The target is a lipocalin family protein from Fluviicola, or possibly one domain of it.

Target sequence: MKHILYLFLAVGLITSCSKEKKALKSLGGETWVMTKSTYEDTGNEDLSGIRRAFTFDKCKPKDQPCSGTFVYQIPEFNQDLQWTITYTLSDDADHLTIVRTPSNFQGTVQTDEYDVLQLKKTFMELKNLANNHVSEWNVE

Starting minibinder: MLKELLEEFKRRFKEGIDLKEAARIIAQKIKSGEFSLKDVFAEEPDEDLLDYVALELLEEKAKQ

The 64-residue binder sits on the target mainly through helices 3 and 4. From helix 3, L37, K38 and F41 cover a largely hydrophobic patch that includes target L81, W83 and F105. On helix 4, D48 and D51 hydrogen-bond to target Y39, while L57, L58 and K61 gather around target F77. All structures are computed, and every effect comes from comparing predicted interfaces rather than from measurement.

## Variant 1: positions 30 and 57

With I to M at position 30 and L to F at position 57, predicted association is strongly disfavored relative to the running best, the starting design. Binder I30 on helix 2 only grazes target Q79, while L57 rests against target F77. The variant has no reliable pose. A ring at 57 may crowd F77, but neither swap is tested alone.

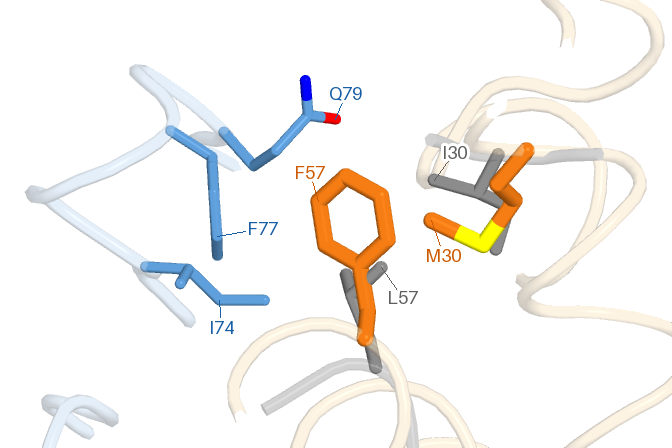
Binder I to M at 30 and L to F at 57 near target I74, F77 and Q79, with old side chains gray, new ones orange and target residues blue. Here and below, any dashes link polar atoms that lie close in one sampled model; only those that persist from model to model count as bonds in the text.

## Variant 2: positions 51 and 58

D to N at position 51 with L to F at position 58 likely makes a far poorer binder. Binder D51 hydrogen-bonds to target Y39 and Y72 and forms a salt bridge with R52; L58 nestles among target G49, I50, I74 and F77. No dependable placement emerges, and either the lost charge or the added bulk could be responsible.

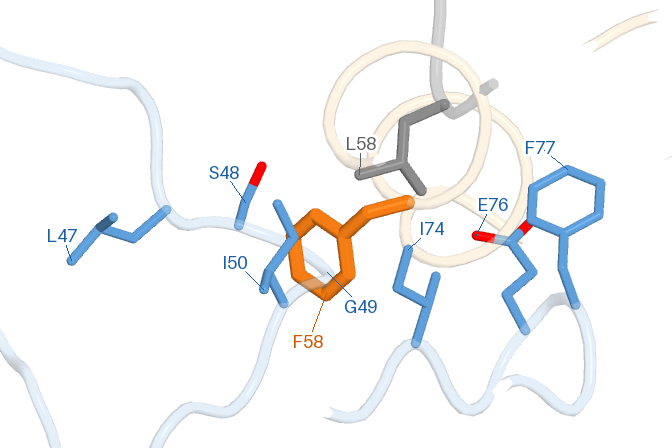
L to F at 58, overlaid on the earlier pose, near target G49, I50, I74 and F77.

## Variant 3: positions 41, 55 and 58

For F to L at position 41 and L to Y at positions 55 and 58, predicted binding is sharply down. Binder F41 spans target L81, W83, F105 and Q110, and L55 touches target E45. The swaps shrink one hydrophobic contact residue and enlarge the others, but the pose is too uncertain to tell which matters.

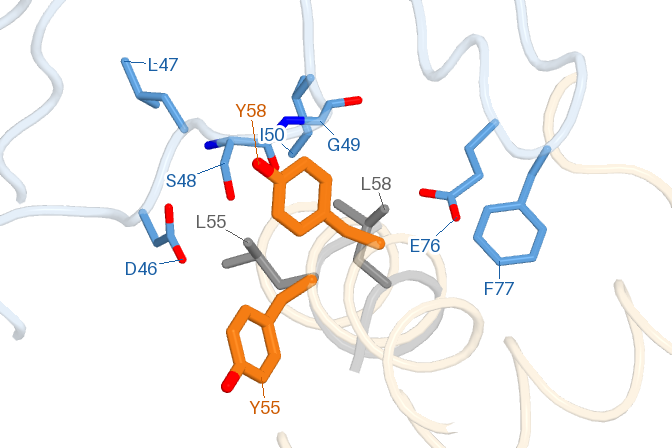
L to Y at 55 and 58, overlaid on the earlier pose, beside target D46 through I50 and F77.

## Variant 4: positions 37, 41 and 57

For the binder carrying L to V at position 37, F to L at position 41 and L to Y at position 57, modelled association is heavily disfavored. Binder L37 lies against target I74, Q79 and L81. Trimming both it and F41 plausibly underfills that patch, though the new ring by target F77 is also suspect. No trustworthy pose results.

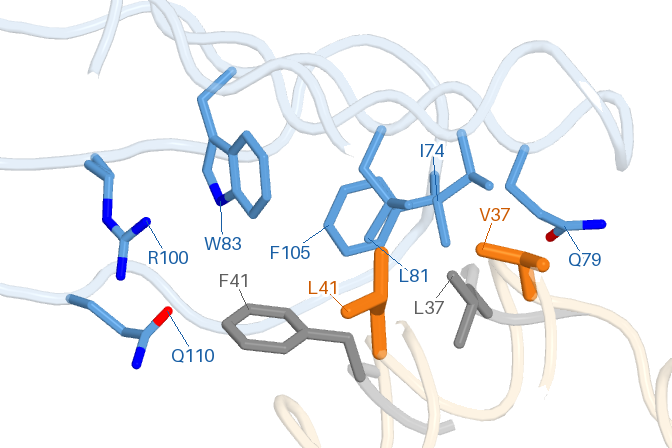
L to V at 37 and F to L at 41, overlaid on the earlier pose, near target I74, L81, W83 and F105.

## Variant 5: positions 37 and 61

L to Y at position 37 plus K to E at position 61 likely gives a poorer binder than the running best. Binder K61 forms a salt bridge with target E76, so glutamate would replace attraction with repulsion. Tyrosine may also be too large at 37. The variant's placement is unresolved, so both remain inferences.

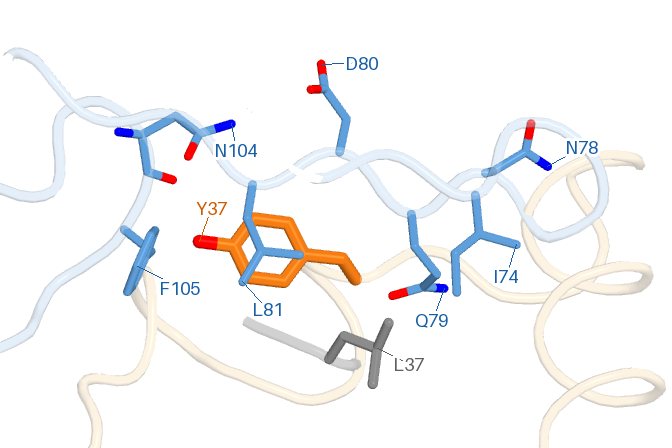
L to Y at 37, overlaid on the earlier pose, near target I74, Q79 and L81.

## Variant 6: positions 51 and 58

With D to I at position 51 and L to N at position 58, expected binding falls steeply, and no convincing pose appears. Isoleucine cannot supply the aspartate's hydrogen bonds or salt bridge, while asparagine would put a polar group against target I50, I74 and F77. Both look mismatched, but their costs cannot be separated.

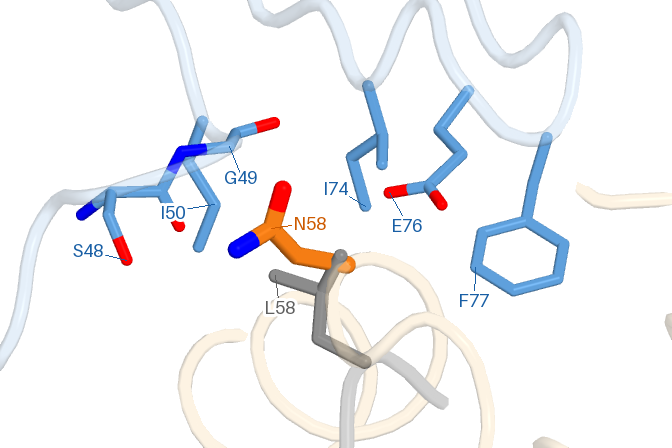
L to N at 58, overlaid on the earlier pose, near target I50, I74 and F77.

## Variant 7: position 50

L to M at position 50 leaves predicted association on par with the running best. Leucine rests on target Y72, whereas methionine only brushes it. Binder F41 now reaches Y72 and binder K20 pairs with target E45, perhaps offsetting losses such as the salt bridge from binder E47 to target R100. The starting design stays.

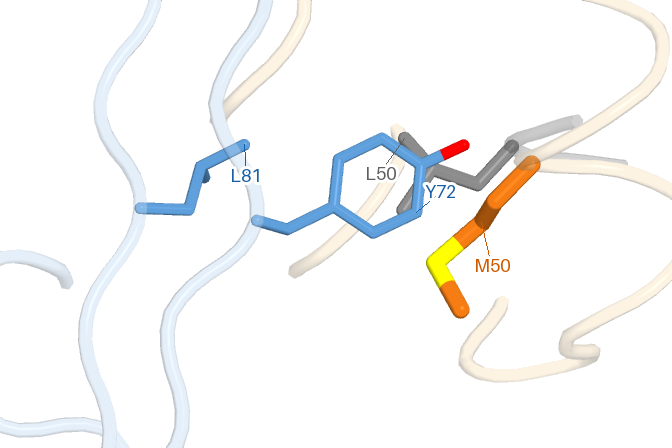
L to M at 50 beside target Y72 and L81.

## Variant 8: position 48

D to E at position 48 likely makes a far better binder. The aspartate hydrogen-bonds to target Y39 and N131; the longer glutamate instead lies against Y39, despite the like charge of target D41 nearby. Binder D51 also settles onto Y39, and binder K38 onto target N104. The extra methylene may allow a snugger fit around the tyrosine. This becomes the running best.

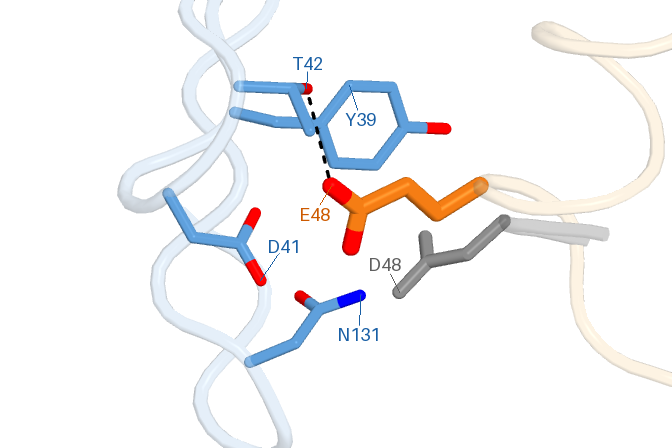
D to E at 48 among target Y39, D41, T42 and N131.

## Variant 9: position 31

For K to E at position 31, computed binding is down. The lysine on helix 2 leans on target F77, but glutamate finds no lasting contact. Binder L37 and K38 also lose hydrogen bonds to target Q79 and N104. Lysine's longer hydrocarbon stem probably suits the ring better.

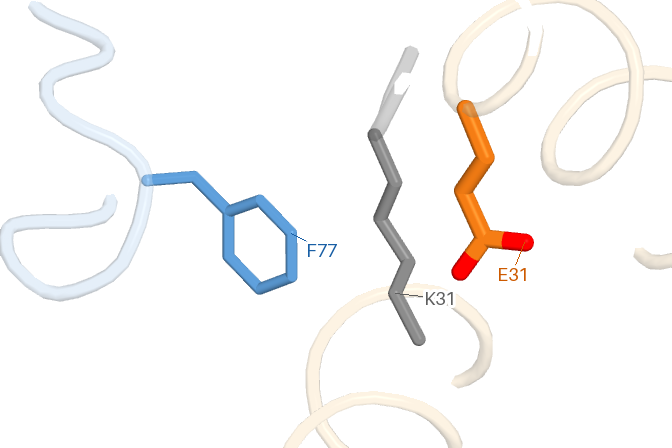
K to E at 31 beside target F77.

## Variant 10: positions 30 and 48

With I to P at position 30 and E to F at position 48, predicted association is strongly disfavored. Proline could disrupt helix 2, and phenylalanine may not fit where glutamate meets target Y39. Without a credible pose, neither explanation can be checked.

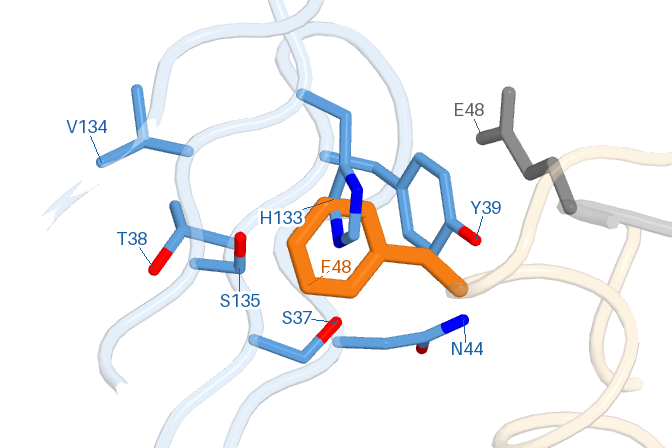
E to F at 48, overlaid on the earlier pose, near target Y39 and H133.

## Variant 11: position 41

F to L at position 41, on its own, likely yields a far poorer binder. Leucine keeps target L81 and F105 but loses W83 and Q110, and binder K31 and L37 slip off target F77 and I74. The larger aromatic ring appears to seat helix 3, so this swap may also have hurt variants 3 and 4.

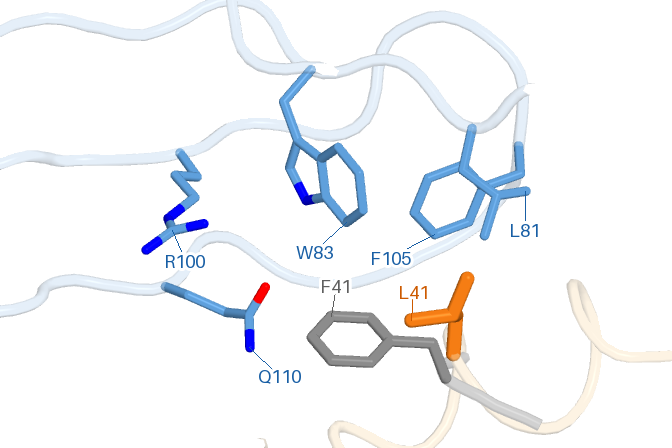
F to L at 41 among target L81, W83, F105 and Q110.

## Variant 12: positions 13, 38 and 50

For F to Y at position 13, K to E at position 38 and L to V at position 50, modelled binding is down. On helix 1, the tyrosine trades packing on target D41 and T42 for a hydrogen bond to D41. Binder E38 loses the lysine's hydrogen bond to the target N104 backbone, which a carboxylate cannot donate, and V50 hardly reaches target Y72. Any of these could contribute.

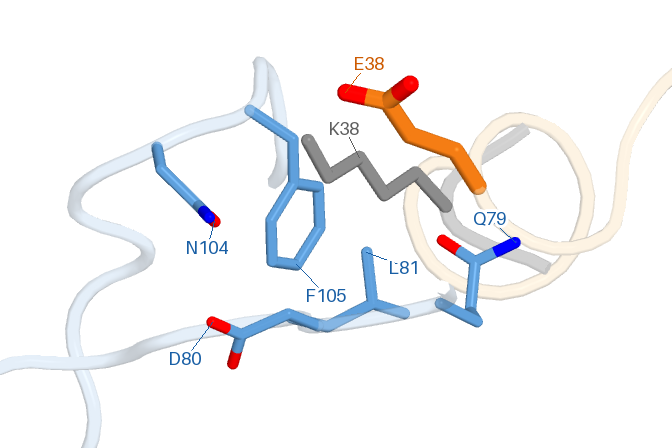
K to E at 38 near target L81, N104 and F105.

## Variant 13: positions 13 and 48

For the binder carrying F to Y at position 13 and E to D at position 48, computed association is heavily disfavored, with no reliable pose. Undoing the glutamate presumably gives up its fit against target Y39. However, the starting design holds a pose with aspartate, so the tyrosine may add to the damage.

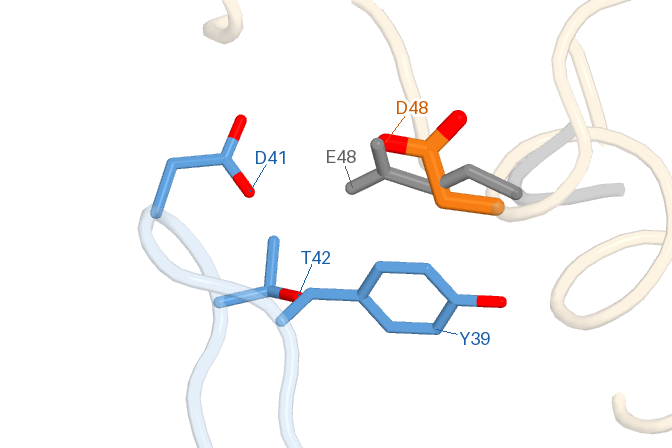
E to D at 48, overlaid on the earlier pose, near target Y39, D41 and T42.

## Variant 14: positions 37, 55 and 60

L to I at position 37, L to R at position 55 and E to L at position 60 together likely make a better binder. Binder I37 keeps target I74 and Q79 and also reaches Y72 and L81. At 55, leucine's contact with target L47 gives way to a salt bridge with D46 and hydrogen bonds to the D46 and S48 backbone, a natural match for arginine. Position 60 makes no lasting contact either way. No swap earns sole credit, and all three carry forward.

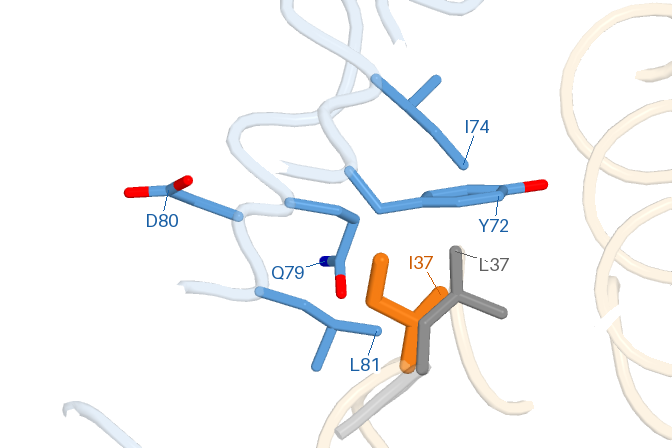
L to I at 37 among target Y72, I74, Q79 and L81.

## Variant 15: positions 45 and 52

With P to K at position 45 and Y to Q at position 52, predicted binding is up. The binder's loop proline only skims target T108 and Q110, whereas lysine hydrogen-bonds to T108 and lies along Q110. Binder Q52 gives up the tyrosine's contact with target T42. Binder I37 shifts from target Y72 and I74 to F77, and A42 meets target F105. The lysine's reach is a plausible but unisolated cause, and both swaps join the running best.

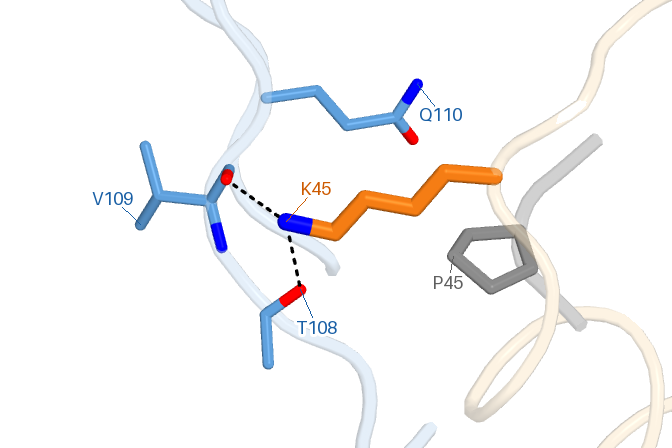
P to K at 45 beside target T108, V109 and Q110.

## Variant 16: positions 19 and 44

L to I at position 19 with E to V at position 44 leaves expected association on par with the running best. Both residues at 19 merely graze target T42, and neither at 44 holds a contact. These positions look peripheral, and the swaps are not kept.

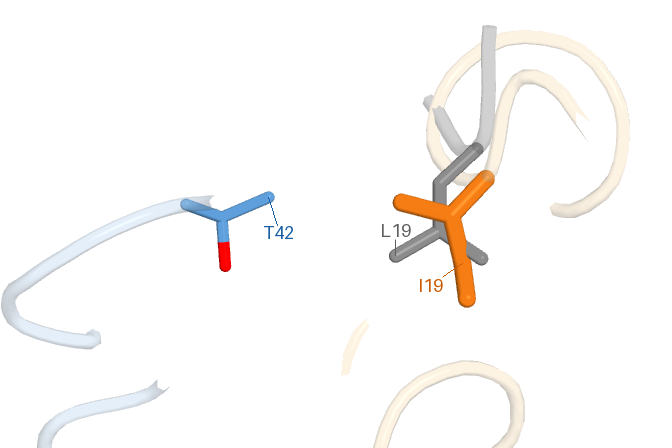
L to I at 19 beside target T42.

## What this target wants

The best design is variant 15, which adds I37, K45, E48, Q52, R55 and L60 to the start. Its interface is confidently modelled, and its predicted binding is far better.

Final sequence: MLKELLEEFKRRFKEGIDLKEAARIIAQKIKSGEFSIKDVFAEEKDEELLDQVARELLELKAKQ

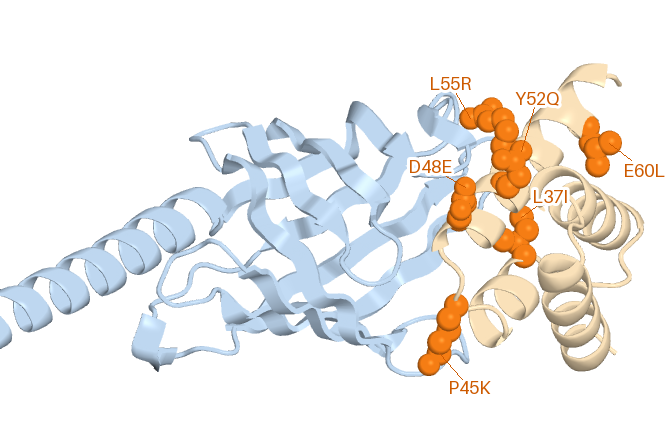
The final complex, with the target pale blue, the binder pale orange and side chains that differ from the start as orange spheres.

The predictions favor phenylalanine at binder position 41, by target L81 and Y72, and glutamate at 48, against target Y39. Single swaps support both, as well as lysine over glutamate at 31.

With less direct evidence, they favor medium aliphatic side chains at 37, 57 and 58 around target F77, and aspartate at 51 facing target Y39, Y72 and R52. Long basic residues appear to suit the polar edges: K38 at target N104, K45 at T108, R55 at D46 and K61 at E76. In the final model, binder E47 also hydrogen-bonds to target N128, N131 and H133.

The predictions argue against shrinking 41 or putting an acid at 31. Rings at 37, 48, 57 or 58, acids at 38 or 61, and loss of the charge at 51 also accompany weaker predicted binding, though only in combination with other swaps.